# Antibody Fv edits against a Chitinophagaceae T9SS type A sorting domain-containing protein

Target sequence (possibly one domain of the protein): MINEVLVNPDPFTNAFTLEINCNQNLHAIVRLINAEDRIVKLFSWYLLKGANITSIEDISSTVGGKCRLDVINQDGTLLHTIDVTQSN

Starting Fv: VH: EVQLVESGGGVVQPGRSLRLSCAASGFTFSDNVMHWVRQAPGKGPEWVAVILLDNSDKHSADSVKGRFTISRDNSFNTLYLQMNSLGPEDTAVYYCARHLFPTRKDDDGGIRLFWGQGTLVTVSS VL: QSVLTQPPSVSGAPGQRVTISCTGSSSNIGAGWRVHWYQQLPGRAPKLLIFDNNKRASGVPDRFSGSKSGTSASLAITGLQTEDEAYYYCQSYGDTFERLVFGGGTKVTVL

Computed backbone of the complex, before any changes:
Amino acid sequence: MINEVLVNPDPFTNAFTLEINCNQNLHAIVRLINAEDRIVKLFSWYLLKGANITSIEDISSTVGGKCRLDVINQDGTLLHTIDVTQSN
Amino acid sequence: EVQLVESGGGVVQPGRSLRLSCAASGFTFSDNVMHWVRQAPGKGPEWVAVILLDNSDKHSADSVKGRFTISRDNSFNTLYLQMNSLGPEDTAVYYCARHLFPTRKDDDGGIRLFWGQGTLVTVSS
Amino acid sequence: QSVLTQPPSVSGAPGQRVTISCTGSSSNIGAGWRVHWYQQLPGRAPKLLIFDNNKRASGVPDRFSGSKSGTSASLAITGLQTEDEAYYYCQSYGDTFERLVFGGGTKVTVL
């Protein structure tokens, strides 16, 4: 379903561009977990076959570090997970 | 243990306002999407409102839009429902509900709800 | 009216099988959203029984089962017991996970 997930920049400070490439249309749920293991972004995105691009902004953290970005299907299946790095 | 405890229900006259609270414990409240759901006597549940991770992302059912406002205080782990212009049709048990998402790929729990115990609101003329 | 349609009641003798239908539309169940089932005993909050169409919640006996097909879902109770007498509700989502939709409820009576 998901061919790739790209984040730019990585490392990021408080924002990044998210690109999701998929091989079919799907209802996705996107979740960003910061280095303190706290969910800081959660939203729905109807992905179309091909490239899908959005901005993720105003990302708060008290410390930088390794974050996790999850792509979840509408049935709760975790389709894709990547690590991204937040600068402090 | 996970707990959701609703309060603030009671008997009120039509046209009045009431504020419901839901105290959350046993989980990281600020990481959870929250709902209010109501159930009128003898009827099935009806979704009232949702709030995402902060007060900027929320919306409500058409039946209460403009009259009810969901909000949260993440510092005190509390969910609120401000109910204005109450009518008899608003008589119900009001539940807060935690929206659960899977935490890891090997988590066989899906997207589901955890319900509180409810608080009764009676609007009587 | 409830967004999902359930029969108002079903009944069966102990040991029998009963089924409860939950009929939705192309904007909810038919769009691929999963169906969840709740059991509600008198005076209590609803408790999760079946999630993701057919998965039993922790502690739920395997005589409870769920299925989904097209725009509809079904809950089956086999080997009906007196403690199964309760209200049962189906639940799904509308256009996003943010909008919940519910059935009107079905009272199961054990004869």

The site combined a strand surface, including I29, L42 and R68, with loops at D37–I39 and N73–L78. Binder residues are marked HC (heavy chain) or LC (light chain), and unmarked residues belong to the target. Numbering is sequential along each chain.

All structures and binding outcomes here were computed, not measured. Each mutant was built on and compared with the baseline, the best design up to that point.

## CDR-H3 and the R38 loop

The first mutant was HC L100I+R104S+K105P+D106G. HC K105 had packed on L78 and HC R104 had grazed it, while the other two lacked steady contacts. The set was predicted to be neutral and was not kept. HC P105 still packed on L78, suggesting that this contact needed no positive charge.

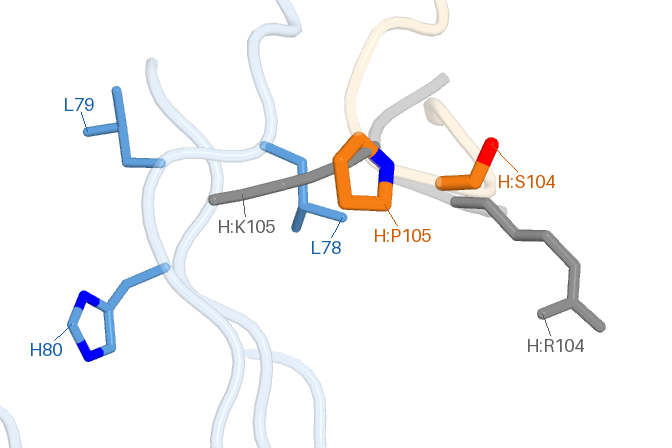
HC K105P and R104S near target L78, L79 and H80, with old side chains gray, new ones orange and target residues blue. In every panel, a dashed line is a polar contact in that particular model; the text goes by what most predictions agree on, which may be fewer bonds.

HC D31M+P102D changed two interface residues. HC D31 had formed a salt bridge with R38 and a hydrogen bond to the I39 backbone, while HC P102 had rested on G76 and bonded through its backbone to R31. The pair was predicted to impair binding severely, and no reliable pose emerged. Methionine cannot form a salt bridge and aspartate lacks proline's rigidity, so either could have been responsible.

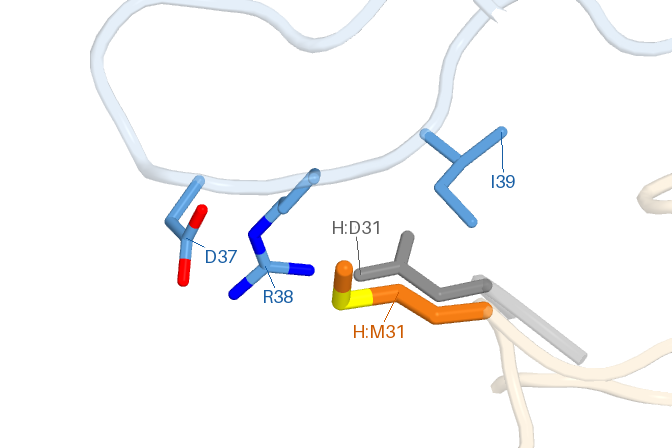
HC D31M beside target D37, R38 and I39.

In HC F101L+T103Y+K105P with LC T96S, the old residues had packed on I29 and L42 (HC F101), L78 (HC K105) and S44 (LC T96), and HC T103 had made a backbone hydrogen bond to R68. This mutant was predicted to improve binding and became the baseline. HC Y103 kept the backbone bond, packed on I33 and R68, and hydrogen-bonded to D37. HC L101 retained the hydrophobic contacts, and LC E98 gained a hydrogen bond to S44. Tyrosine's long ring and hydroxyl plausibly helped, though no edit was isolated.

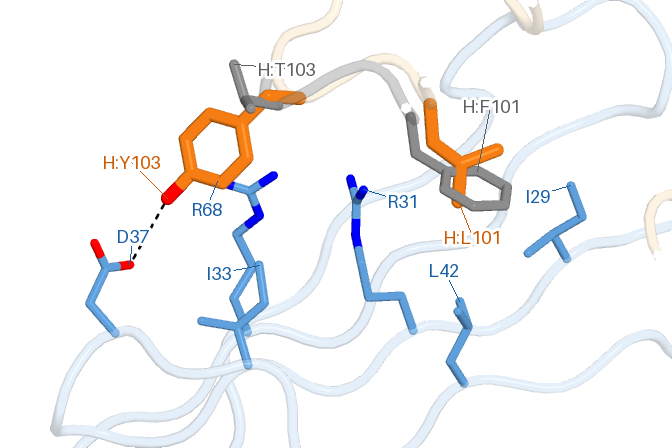
HC T103Y and F101L with target I29, R31, I33, D37, L42 and R68.

HC T28W+D31E replaced a threonine that had brushed R38 and the aspartate paired with it. Predicted binding was essentially unchanged, so the baseline stood. HC W28 packed on R38 and HC E31 preserved the salt bridge, but HC P102 lost a contact with I72. Gains and losses may have canceled.

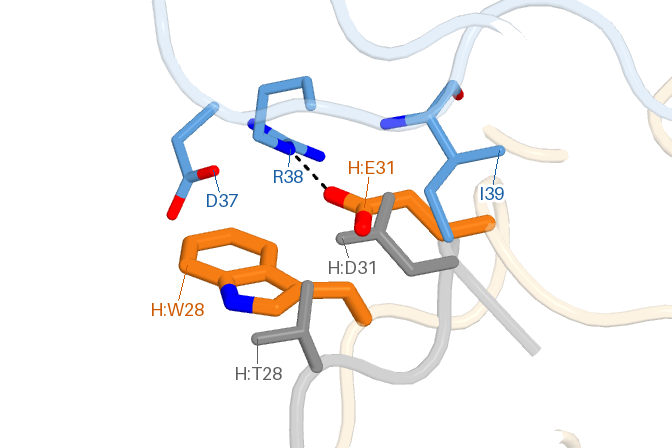
HC D31E and T28W near target D37, R38 and I39.

HC D31E+L53I combined the same change to R38's partner with one to a leucine that had packed on I39 and L42. The combination was computed to be unfavorable. HC I53 traded L42 for V40, HC E31 kept only its I39 packing, and HC S30 lost its hydrogen bond to R38. Isoleucine's branching near the backbone may have shifted the fit against this loop.

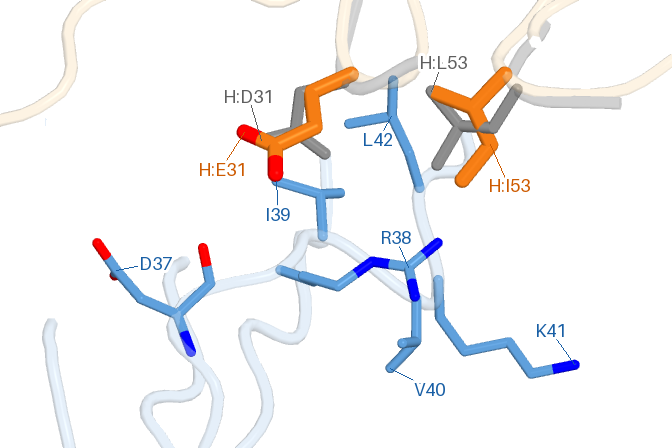
HC L53I and D31E along target D37–L42.

## CDR-H2 and the surface around L42

HC L52W+L53I altered HC L52, which had only skimmed L42, and its neighbor on I39 and L42. The edits were predicted to destabilize the complex. HC W52 spread over I29, L42, F43 and S44, but HC I53 lost I39 and LC E98 lost its bond to S44. Those losses may have outweighed the added packing.

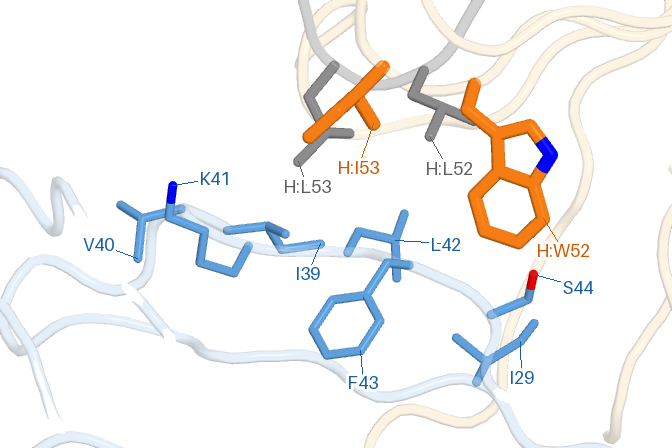
HC L53I and L52W with target I29 and I39–S44.

HC S30L with LC E98Q changed residues that had hydrogen-bonded to R38 and S44, respectively. The result was predicted to be deleterious. HC L30 merely packed on R38, and LC Q98 hardly reached S44. Losing these polar bonds was a likely cost.

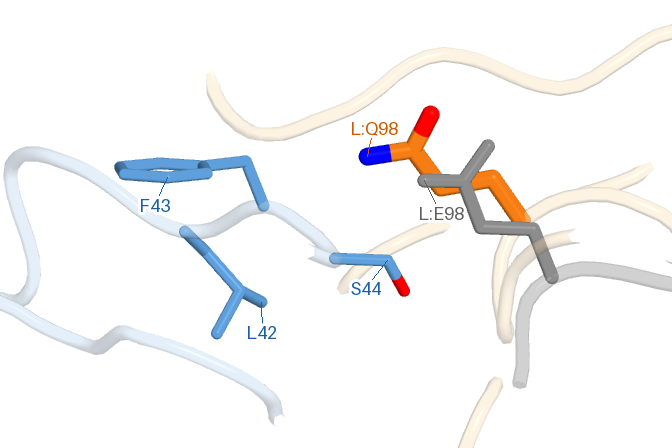
LC E98Q beside target L42, F43 and S44.

HC Y103I with LC F97Q exchanged the tyrosine that had spanned I33, D37 and R68 and a phenylalanine on I29, L42 and S44. A large loss of binding was predicted, with no dependable pose. Isoleucine offers D37 no hydroxyl, and glutamine probably suited the hydrophobic patch poorly.

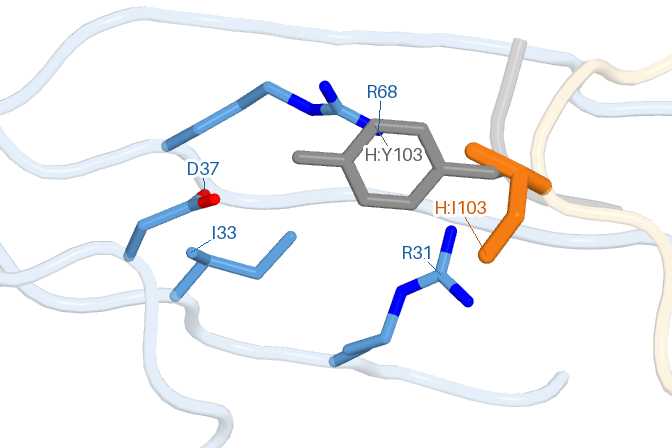
HC Y103I near target R31, I33, D37 and R68, with the mutant laid onto the earlier design's pose.

HC T28L+L53G+L101Q+Y103S covered a marginal R38 contact and the side chains that had packed on I39, L42, I29 and I33. It was computed to be highly unfavorable and could not be placed with confidence. Stripping so much nonpolar surface at once was the probable cause.

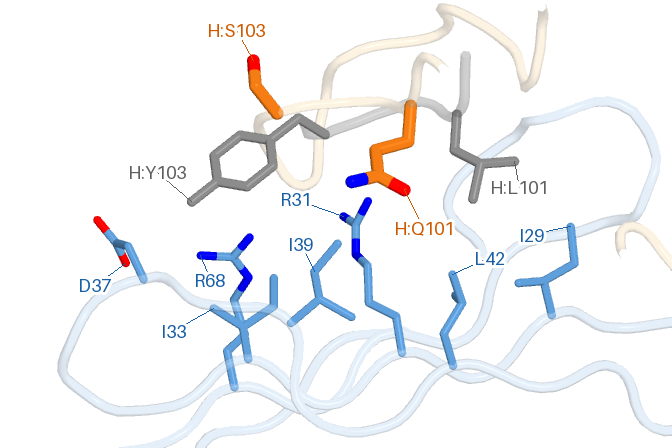
HC Y103S and L101Q with target I29, R31, I33, D37, I39, L42 and R68.

HC L52W+D57N revisited the leucine at the edge of L42, along with an aspartate that had no steady contact. The pair was predicted to stabilize the complex and was carried forward. HC W52 again covered I29 and L42–S44, HC L101 reached I72, and LC F97 gained H27 and A28, while HC N57 stayed clear of the target. The broad indole probably filled space that leucine had left open. This cast suspicion on HC L53I in the earlier pairing, although HC D57N may also have contributed.

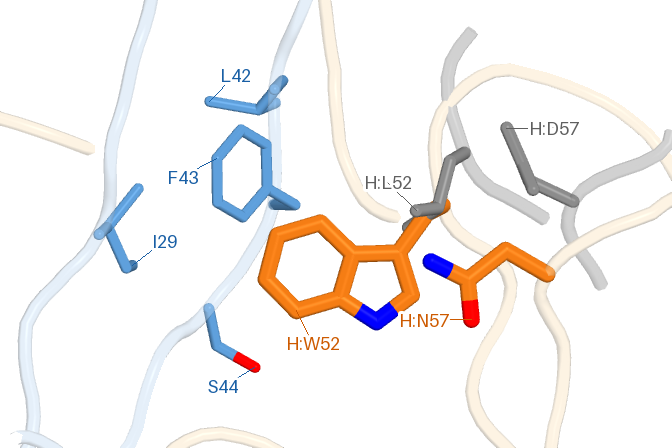
HC L52W and D57N with target I29, L42, F43 and S44.

## The R38 and G76 loops and the strands between them

HC D31E+L100I came next. In this baseline HC D31 had only packed on I39, and HC L100 still had no steady contact. The edits were predicted to be beneficial and entered the baseline. HC E31 restored the R38 salt bridge and the bond to the I39 backbone, while HC I100 made no lasting contact. Glutamate's extra reach may have suited the adjusted interface, since the same edit had brought no predicted gain in earlier combinations.

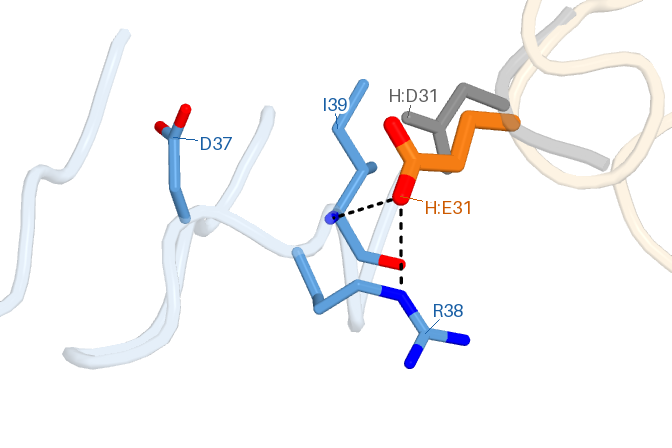
HC D31E against target D37, R38 and I39.

HC W52E+I111M replaced the tryptophan over I29 and L42–S44 and an isoleucine on G76. This was predicted to destabilize the complex greatly. HC E52 scarcely met L42, HC M111 moved to Q74, and the contacts with I72, H27 and A28 gained alongside the tryptophan disappeared. A carboxylate was probably a poor cover for this largely nonpolar surface.

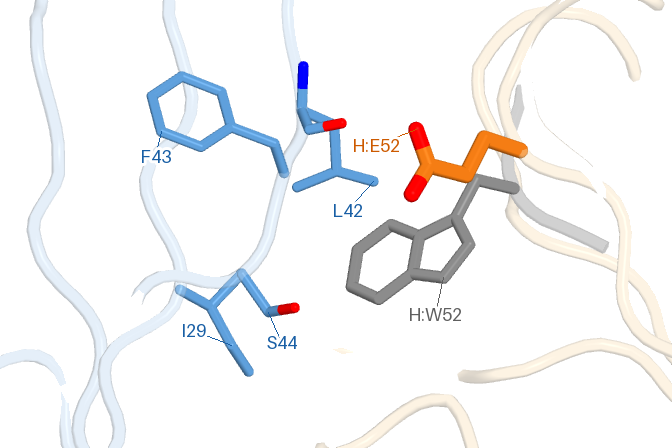
HC W52E near target I29, L42, F43 and S44.

HC I111V with LC E98D shortened the side chain on G76 and one that by then only brushed S44. The computed effect was strongly unfavorable. HC V111 still packed on G76, and LC D98 had no steady contact. These small changes did not explain the size of the drop.

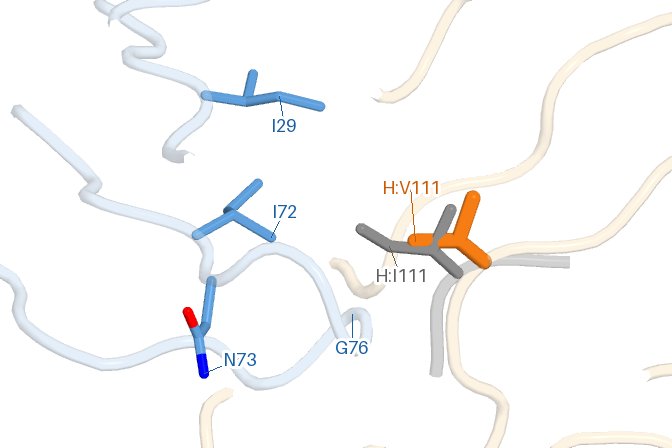
HC I111V with target I29, I72, N73 and G76.

HC W52F+Y103E+P105A+I111V changed residues that had touched the L42 patch, I33 and D37, T81, and G76, respectively. Binding was predicted to be badly impaired, and the pose was uncertain. Smaller side chains may have loosened the packing, and glutamate could have repelled D37.

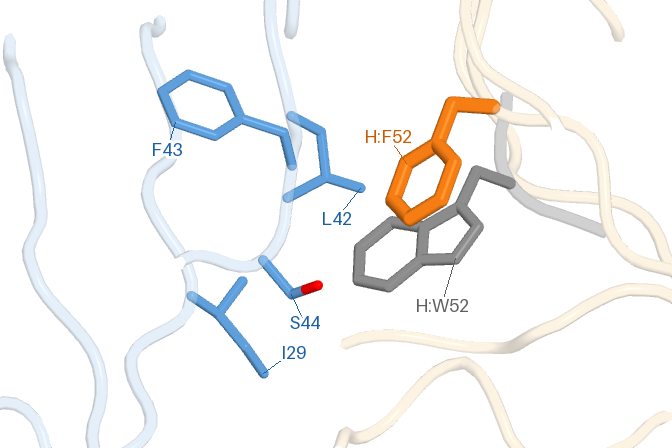
HC W52F beside target I29, L42, F43 and S44.

## CDR-L3 and the H27 edge

HC E31Y with LC F97Y replaced R38's salt-bridge partner and the ring that had packed on H27, A28, I29 and Q74. The mutant was predicted to be highly deleterious. It adopted a different pose, with HC Y31 at Q74 and LC Y97 along I39–L42. Losing the charge pair or adding a hydroxyl to the ring may have unsettled the original arrangement.

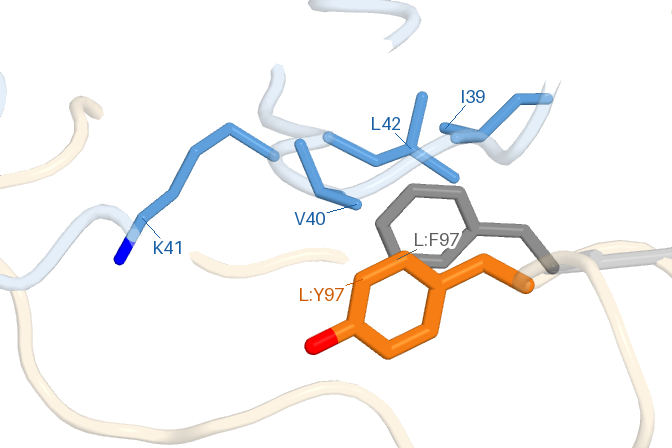
LC F97Y near target I39, V40, K41 and L42, with the old binder laid onto the new pose.

HC L101Y+G110E was combined with LC D95G+F97L. HC L101 had packed on I29, L42 and I72, HC G110 had grazed G76, LC D95 had made a backbone bond to H27, and LC F97 had lain on H27–I29 and Q74. Prediction showed sharply impaired binding and no trustworthy pose. Crowding at HC 101 or 110 and reduced packing at LC 97 were possible causes.

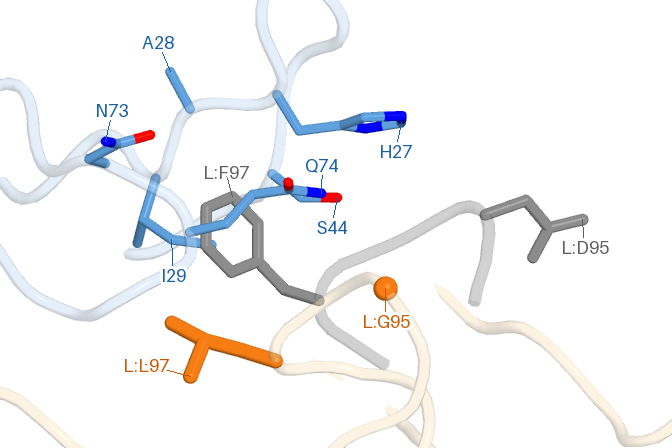
LC F97L and D95G with target H27, A28, I29, S44, N73 and Q74.

HC R104L with LC S96D changed residues that had lightly touched L78 and H27, respectively. The pair was computed to be very unfavorable. Both new residues stayed peripheral, and HC E31 lost its bond to the I39 backbone. The shift toward negative charge may have mattered, but the contacts gave little explanation.

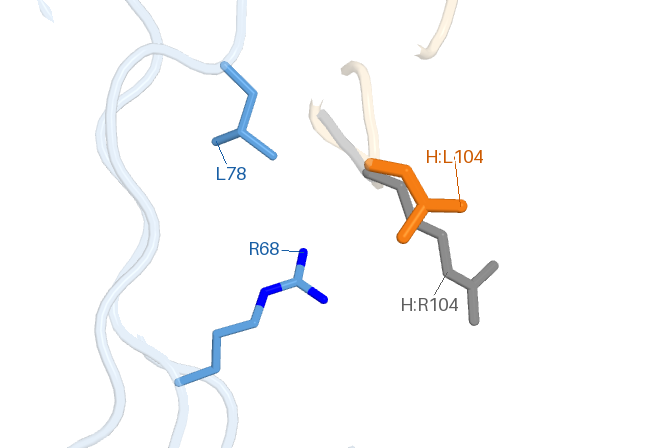
HC R104L near target R68 and L78.

## What the target wants

The best design carried HC D31E+L52W+D57N+L100I+F101L+T103Y+K105P and LC T96S. It had a confidently modelled interface and was predicted to bind far better than the start.

Final Fv: VH: EVQLVESGGGVVQPGRSLRLSCAASGFTFSENVMHWVRQAPGKGPEWVAVIWLDNSNKHSADSVKGRFTISRDNSFNTLYLQMNSLGPEDTAVYYCARHILPYRPDDDGGIRLFWGQGTLVTVSS VL: QSVLTQPPSVSGAPGQRVTISCTGSSSNIGAGWRVHWYQQLPGRAPKLLIFDNNKRASGVPDRFSGSKSGTSASLAITGLQTEDEAYYYCQSYGDSFERLVFGGGTKVTVL

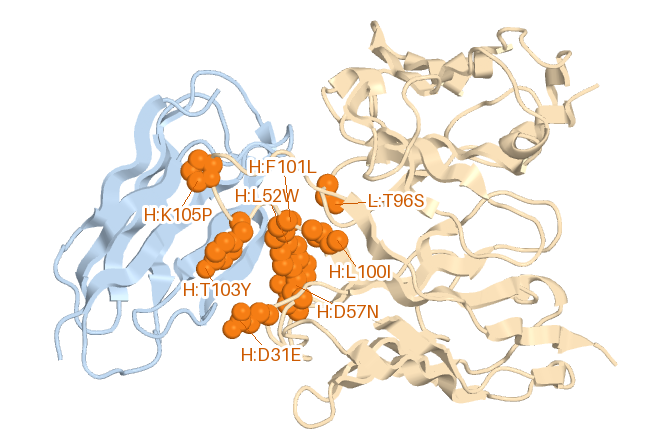
The final complex, with the target pale blue, the binder pale orange and side chains that differ from the start as orange spheres.

The predictions favored nonpolar cover over I29, L42 and their neighbors, supplied by tryptophan at HC 52, leucine at HC 53 and 101, and phenylalanine at LC 97. Around that core they favored an acid at HC 31 for R38, ultimately glutamate, and tyrosine at HC 103 to reach both I33 and D37. HC P102 bonded through its backbone to R31, while HC I111 on G76 and the salt bridge from LC R34 to D75 held the other loop.

Edits always came in groups, so individual preferences remain inferences. The predictions argued against mutants that put polar side chains on the hydrophobic patch, removed the acid at HC 31, or replaced HC L53, Y103, I111 or LC F97. Even conservative or peripheral edits could come with a large predicted cost.